User: Which surface of the bacterial large ribosomal subunit protein uL23 does this antibody Fv cover?

Target: MKLSHPYHVIKVPILSEESTIQTESKNKYTFKVDTRANKKQIREAIEQLFKDVTVVSVNTMNYKGKRSGSRGIGRPGRRADWKKAIITLQQGDTIDLI

Starting Fv: VH: QITLKESGPTLVKPTQTLTLTCTFSGFSLTTFGTAVSWIRQPPGKALEWLASINYEDKKYNNPSLKSRLTVTKDTSKNQVVLTMTNMDPVDTATYYCARIDLDIGLRPLFDIWGQGTLVTVSS VL: DIQMTQSPSSLSTSVGDRVTITCRASQDIKLSLAWYQQKPGKAPKLLIYAASMLQSGVASRFSGSGSGTDFTFTISSLQPEDVATYFCQQGSSRPLTFGQGTKLEIK

Structure prediction before any mutation:
Amino acid sequence: MKLSHPYHVIKVPILSEESTIQTESKNKYTFKVDTRANKKQIREAIEQLFKDVTVVSVNTMNYKGKRSGSRGIGRPGRRADWKKAIITLQQGDTIDLI
Amino acid sequence: QITLKESGPTLVKPTQTLTLTCTFSGFSLTTFGTAVSWIRQPPGKALEWLASINYEDKKYNNPSLKSRLTVTKDTSKNQVVLTMTNMDPVDTATYYCARIDLDIGLRPLFDIWGQGTLVTVSS
Amino acid sequence: DIQMTQSPSSLSTSVGDRVTITCRASQDIKLSLAWYQQKPGKAPKLLIYAASMLQSGVASRFSGSGSGTDFTFTISSLQPEDVATYFCQQGSSRPLTFGQGTKLEIK
Repeated sequence: MKLSHPYHVIKVPILSEESTIQTESKNKYTFKVDTRANKKQIREAIEQLFKDVTVVSVNTMNYKGKRSGSRGIGRPGRRADWKKAIITLQQGDTIDLI
Repeated sequence: QITLKESGPTLVKPTQTLTLTCTFSGFSLTTFGTAVSWIRQPPGKALEWLASINYEDKKYNNPSLKSRLTVTKDTSKNQVVLTMTNMDPVDTATYYCARIDLDIGLRPLFDIWGQGTLVTVSS
Repeated sequence: DIQMTQSPSSLSTSVGDRVTITCRASQDIKLSLAWYQQKPGKAPKLLIYAASMLQSGVASRFSGSGSGTDFTFTISSLQPEDVATYFCQQGSSRPLTFGQGTKLEIK
């Protein structure tokens, strides 16, 4: 598998009211990740991307891509499936994205 | 199209307070993961990050200038304002505002810049 | 503060040549490095982020590599429009800091 670069594993942060609350109350950080990535690859990528953090757990969720285009007319397109990862850090560790 | 533009005085005297406004369009500072930053470049020298303000109204100042800098925003006007006190001739530089978008790179970087405004500090 | 040191400070080479510029961080910044191009009188333009990721709309002759403290920026075949000063920037910790720049000229 060619997922050696962390940015091929960790794609973008998911920044929302829900994810912000999880960060503030539970030290959890949410990212969109490559669908092929397993939890070990995700942990390693996070620890390569962010200085001085230890990952305690990784939870992943797979999502089906939404259908796009006109239904029943022409060739309906479908957005790619995607994967979400919720990262829990060791107490006292934080990710400051800015 | 995303744009940022710096405005304010081009000449200030030593000890005066500088106020610069960044007016931007094509994005909103209410969008999650977005920030606007001020960066300066003295003639012929390296860029220096000054301050950032993000979508949550969190503010970050360069520690070397912390007591001199204030950054605020008005999201209804798409403006960010930098105030810098006690100006000195060494503060002569081109001042830029620039956007951080954390959907790019996961770490702070400046993807879109204003044209910059030269501020000269002289008697 | 993380100091960023570029080498060389200036470089003169010919159209079509490979250009290599290095950037060293005083501390481990992992992959949190960006490269910018700045033409005279203009604002910097983002070329490379995350050490090696090409920004949208940037020509494929530009590339970057490295991690940790040592980073390399490469132009595979220099074009006349590439005359500029090039800067690295770390995004690992505040204050965000820039390299001193490398002025690139054509012989």

Model: It covers a largely hydrophobic patch that includes P6, Y7, V12, P13, L15, F31, F50 and the C-terminal L97 and I98, along with the charged E24, K51 and D96. Every complex here is a computed model, so both structures and binding outcomes are predictions rather than measurements.

Target residues have no prefix, while H: and L: mark the antibody's heavy and light chains, each numbered sequentially. Every mutant is compared with the parent, meaning the best design so far.

User: Assess whether L:L31→N with L:Y49→L damages binding.

Model: It does; predicted binding suffers, and the parent stays. In the parent, L:L31 of CDR-L1 rests against P6, and the framework residue L:Y49 against Y7. The mutant has no reliably modelled position on the target. Adding polarity and removing an aromatic ring may leave this helix poorly covered, but the swaps cannot be judged separately.

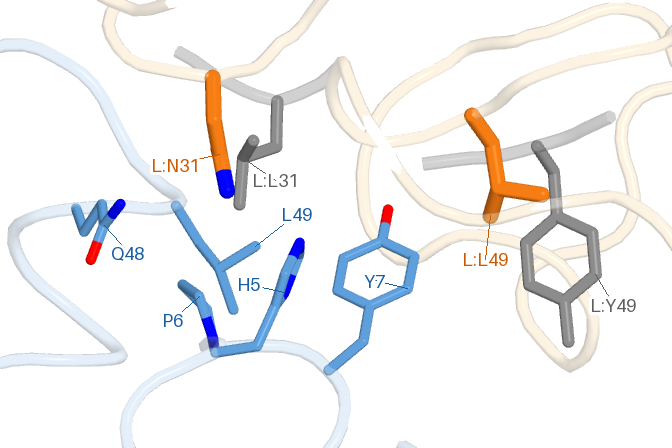
L:L31→N and L:Y49→L near P6 and Y7, with old side chains gray, new ones orange and target residues blue. In every panel, a dashed line is a polar contact in that particular model; a bond that most other predictions lack is treated as absent in the text.

User: Does the mutant with H:F32→Y and H:K58→R show enhanced affinity over the parent?

Model: No, predicted affinity is comparable, and neither swap is kept. In CDR-H1, the tyrosine retains phenylalanine's packing against L15 and S16 and adds a hydrogen bond to the E17 backbone. In CDR-H2, arginine forms a salt bridge with E24, where lysine has no lasting contact. These additions look favorable, so the contacts don't explain the tie.

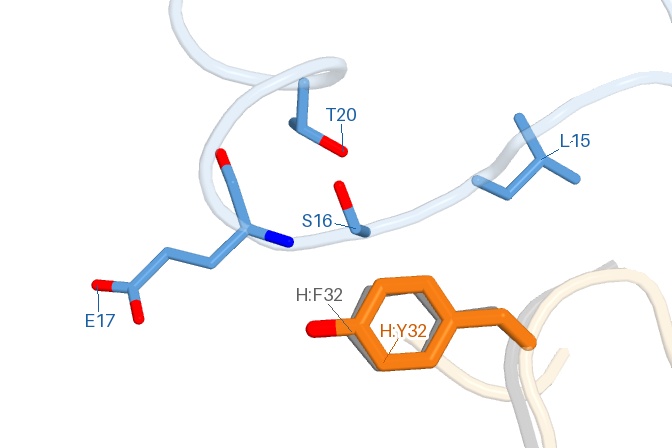
H:F32→Y beside L15, S16, E17 and T20.

User: Does H:N54→F with H:L106→G compromise binding relative to the parent?

Model: Yes, the pair compromises modelled binding and is dropped. H:N54 of CDR-H2 only grazes I98, whereas H:L106 of CDR-H3 nestles among Y7, I10, V12, P13 and F31. The mutant's placement is uncertain. Glycine would leave that hydrophobic pocket empty, though the bulky phenylalanine may also contribute.

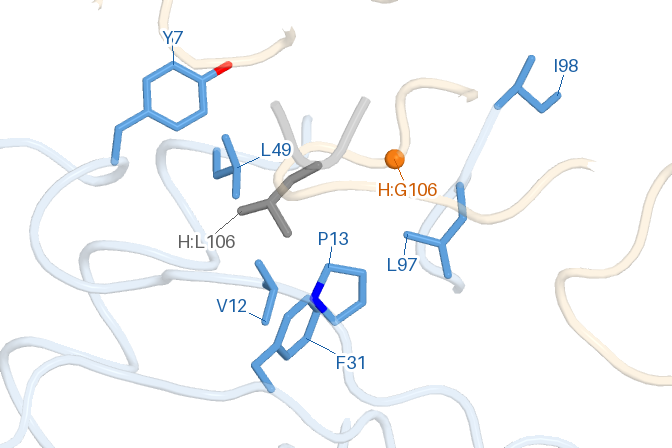
H:L106→G among Y7, V12, P13 and F31.

User: Is H:K58→R with L:R94→Y deleterious to binding?

Model: Yes, it is predicted to be deleterious, so the parent stands. L:R94 of CDR-L3 forms a salt bridge with D96 and a hydrogen bond to the I98 backbone, while H:K58 has no steady partner. No dependable complex emerges for the mutant. Since H:K58→R is tolerated alongside H:F32→Y, the lost positive charge beside D96 is the likelier cause.

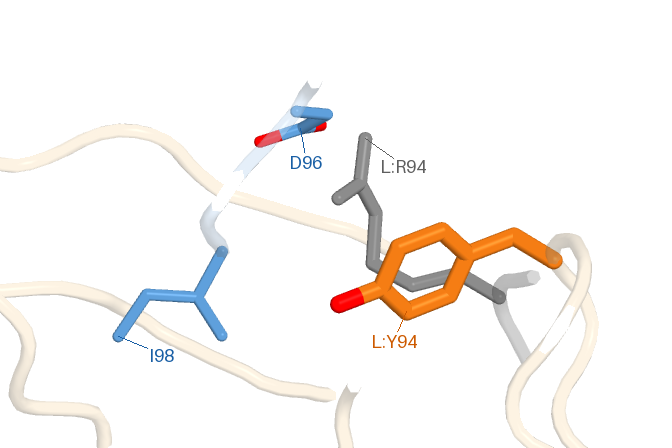
L:R94→Y next to D96 and I98.

User: Assess whether H:D103→L with L:K30→Y damages binding.

Model: It doesn't; computed binding holds steady, and the parent is retained. In CDR-H3, aspartate brushes V12 and P13, and leucine brushes only V12. In CDR-L1, tyrosine lies against Q48 as lysine does. Elsewhere, L:Q27 loses its hydrogen bond to K51 and L:M53 its packing on Y7. The more hydrophobic side chains seem to find little extra surface to bury.

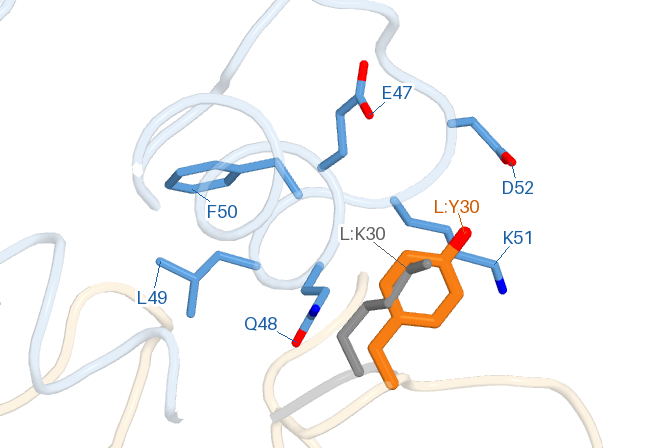
L:K30→Y near E47, Q48 and K51.

User: Does the L:R94→G mutant show enhanced affinity?

Model: No, predicted affinity is diminished, and arginine stays. Glycine has no side chain to reach D96 or the I98 backbone, and the model cannot place the mutant with confidence. This lone swap suggests that arginine helps hold the target's acidic C-terminal end, although added loop flexibility could matter too.

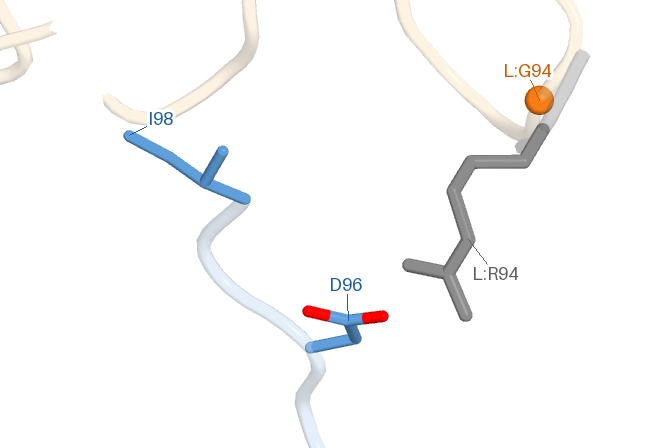
L:R94→G beside D96 and I98.

User: Does L:A50→K compromise binding?

Model: Yes, it compromises predicted binding and is set aside. The small L:A50 of CDR-L2 sits directly against Y7. A long, charged lysine probably cannot fit there, but the mutant yields no trustworthy arrangement to confirm that.

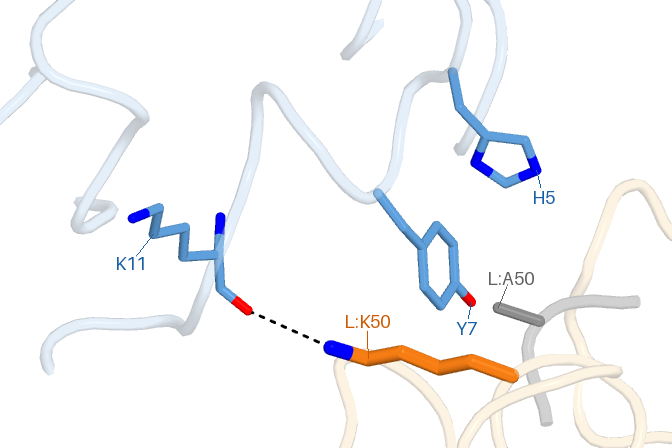
L:A50→K near H5, Y7 and K11 of the target.

User: Is H:F32→Y with H:N54→S deleterious?

Model: No; it is predicted to be advantageous, and this mutant becomes the parent. Tyrosine lies against L15 and S16 as phenylalanine does, and serine, like asparagine, only skims I98. The contacts show no clear reason for the gain, and this comparison cannot credit either swap alone.

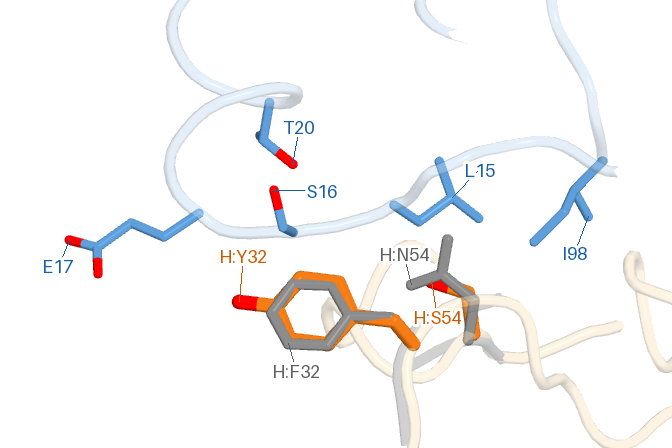
H:F32→Y and H:N54→S with L15, S16, E17 and I98.

User: Assess whether H:L106→D damages binding.

Model: It does; predicted binding suffers severely, so leucine remains. The mutant has no credible docked arrangement. Aspartate would bring a charge into the pocket where leucine meets Y7, I10, V12, P13 and F31. Stripping water from a carboxylate is costly, and both this and the glycine mutant fit a need for nonpolar bulk here.

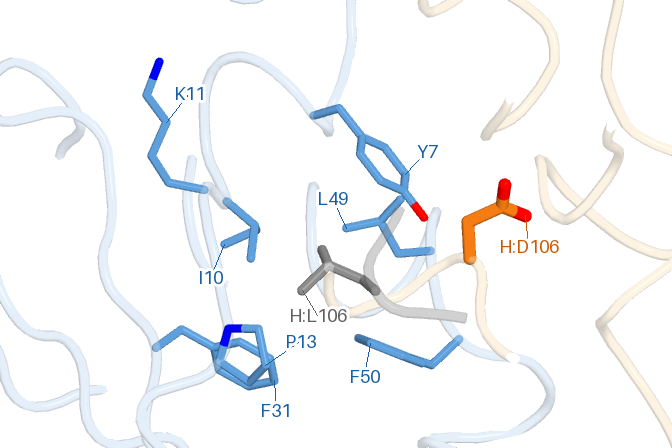
H:L106→D, overlaid on the parent's pose, among Y7, I10, P13, F31 and F50.

User: Does the L:S93→D mutant show enhanced affinity over the parent?

Model: Yes, computed affinity is enhanced, and the swap joins the parent. Serine at this CDR-L3 position has no persistent contact, while aspartate forms a salt bridge with K51. That lysine also trades its hydrogen bond with L:Q27 for one with the L:D28 backbone, and H:L102 gains packing against L15. The new charge pair is the most direct explanation.

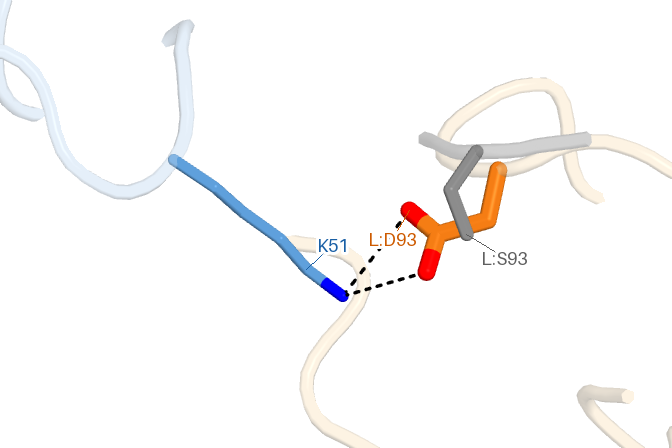
L:S93→D beside K51.

User: Does H:D103→P with L:D93→S compromise binding?

Model: Yes, it greatly compromises predicted binding, and neither swap is kept. Serine gives up the K51 salt bridge, and L:K30 no longer leans on K51, although L:R94 gains packing against I98. Proline touches V12, as aspartate does in this parent. The lost bridge probably accounts for part of the drop, and proline may add a cost by constraining CDR-H3.

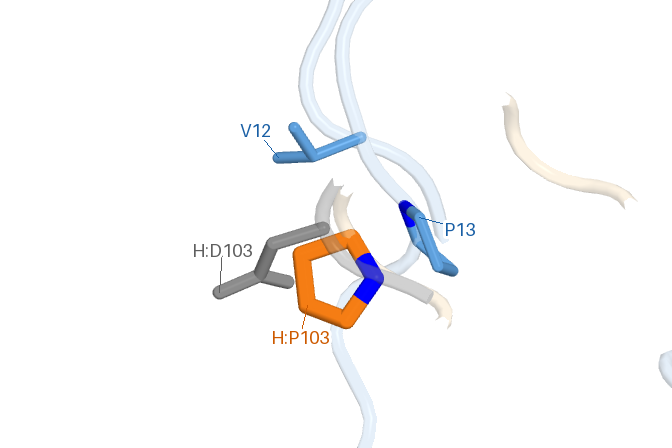
H:D103→P next to V12 and P13.

User: Is H:L102→G with L:S32→G deleterious?

Model: Yes, the prediction is unfavorable, so the parent is unchanged. H:L102 of CDR-H3 packs against L15, L97 and I98, whereas glycine hardly reaches P13, L15 and L97. The CDR-L1 swap removes a faint contact with L49. The H:Y32 hydrogen bond to the E17 backbone, present in this parent, disappears, as does the L:D28 bond to K51, despite new contacts with T20. The glycines may loosen their loops, but their shares are unknown.

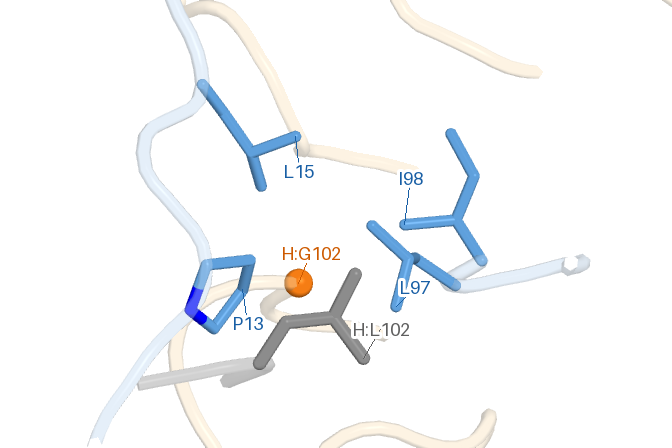
H:L102→G among P13, L15, L97 and I98.

User: Assess whether L:L31→I damages binding.

Model: It does; modelled binding suffers, and leucine stays. Isoleucine keeps leucine's contacts with P6 and Y7 and even reaches L49, so the contacts don't account for the loss. Branching closer to the backbone may suit this loop less well.

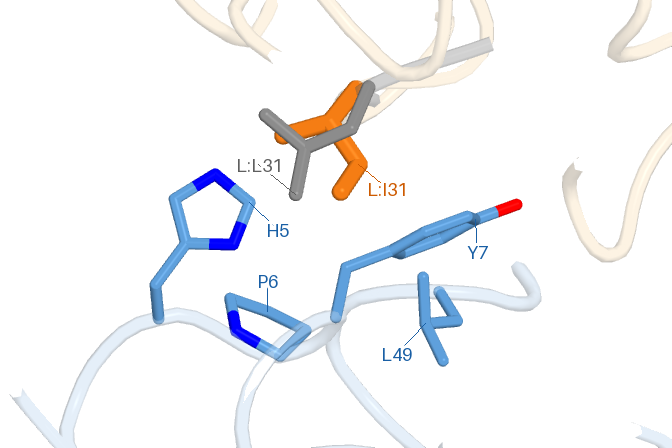
L:L31→I near P6, Y7 and L49.

User: Does the H:Y32→F mutant show enhanced affinity?

Model: No, expected affinity is diminished, so tyrosine is retained. Both rings cover L15 and S16, but phenylalanine loses the packing against E17 and the hydrogen bond to its backbone. This swap isolates the hydroxyl and supports its value in this parent, even though tyrosine paired with H:K58→R brings no net gain in the starting design.

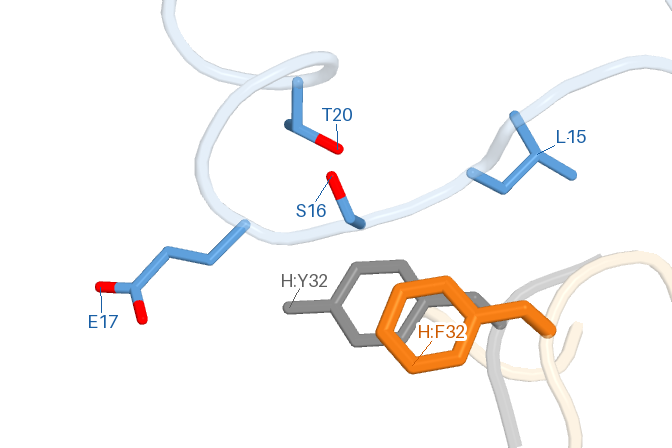
H:Y32→F beside L15, S16 and E17.

User: Does H:D103→Y with H:R107→N compromise binding?

Model: No, it matches the parent in predicted binding and is not carried forward. Tyrosine extends aspartate's V12 contact to P13 and L15 and hydrogen-bonds to the L15 backbone. Further along CDR-H3, asparagine bonds to Y7 but gives up arginine's packing against F50 and its bond to the D96 backbone. H:A35 also meets I98. Gains and losses may cancel.

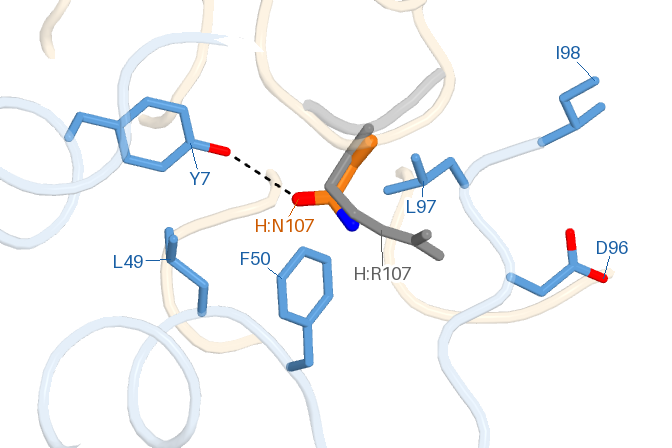
H:R107→N near Y7, F50 and D96.

User: Is H:L102→A with L:D28→Q deleterious?

Model: No; it is computed to be advantageous, and both swaps enter the parent. Alanine only grazes the L15, L97 and I98 surface that leucine covers, and glutamine in CDR-L1 keeps aspartate's backbone hydrogen bond to K51. Meanwhile H:A35 and H:I100 settle against I98 and H:L106 reaches F50, while H:Y60 leaves I98 and L:M53 leaves Y7. Alanine might let CDR-H3 seat more closely without glycine's flexibility, but glutamine could equally be responsible.

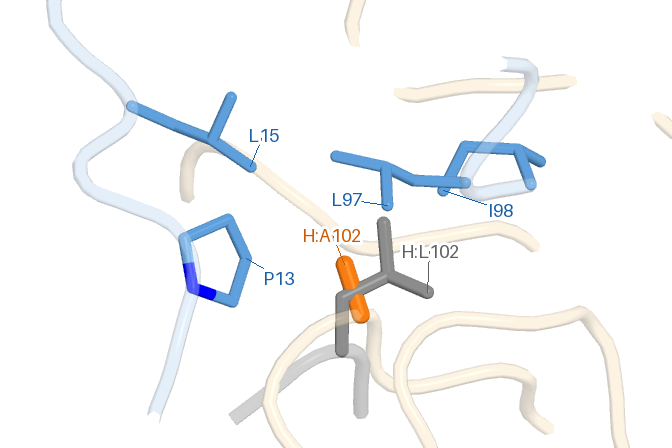
H:L102→A among P13, L15, L97 and I98.

User: Which design is best overall?

Model: The one carrying H:F32→Y, H:N54→S, H:L102→A, L:D28→Q and L:S93→D. It is predicted to bind far better than the start, with a confidently modelled interface.

Its sequence: VH: QITLKESGPTLVKPTQTLTLTCTFSGFSLTTYGTAVSWIRQPPGKALEWLASISYEDKKYNNPSLKSRLTVTKDTSKNQVVLTMTNMDPVDTATYYCARIDADIGLRPLFDIWGQGTLVTVSS VL: DIQMTQSPSSLSTSVGDRVTITCRASQQIKLSLAWYQQKPGKAPKLLIYAASMLQSGVASRFSGSGSGTDFTFTISSLQPEDVATYFCQQGSDRPLTFGQGTKLEIK

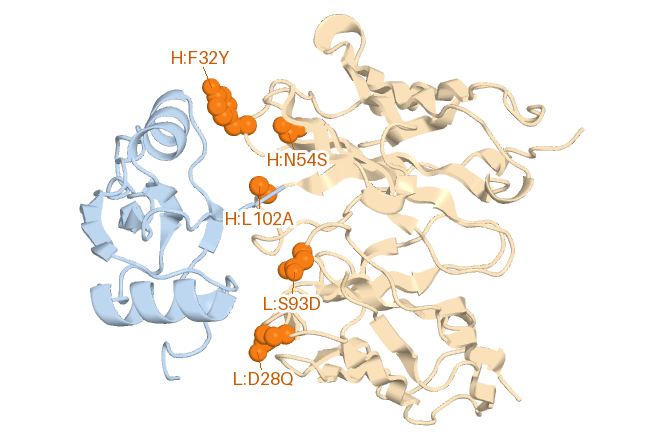
The whole final complex, with the target pale blue, the binder pale orange and side chains that differ from the start as orange spheres.

User: What does this target want from a binder?

Model: The predictions favor a hydrophobic center with matched charges around it. H:L106 supplies nonpolar bulk to the pocket around Y7, P13 and F31, while leucine at L:31 and a small residue at L:50 cover P6 and Y7. A positive L:R94 pairs with D96, a negative L:D93 pairs with K51, and tyrosine at H:32 offers a ring to L15 and S16 and a hydroxyl to the E17 backbone. H:S54, H:A102 and L:Q28 are supported only as parts of paired swaps.

The predictions disfavor a charge in the pocket, lysine at L:50, isoleucine at L:31 and the loss of either salt bridge. Glycine or proline at the CDR-H3 positions tried also looks risky, though each comes with another swap. Extra contacts alone are a poor guide, since several mutants gain them without any predicted improvement.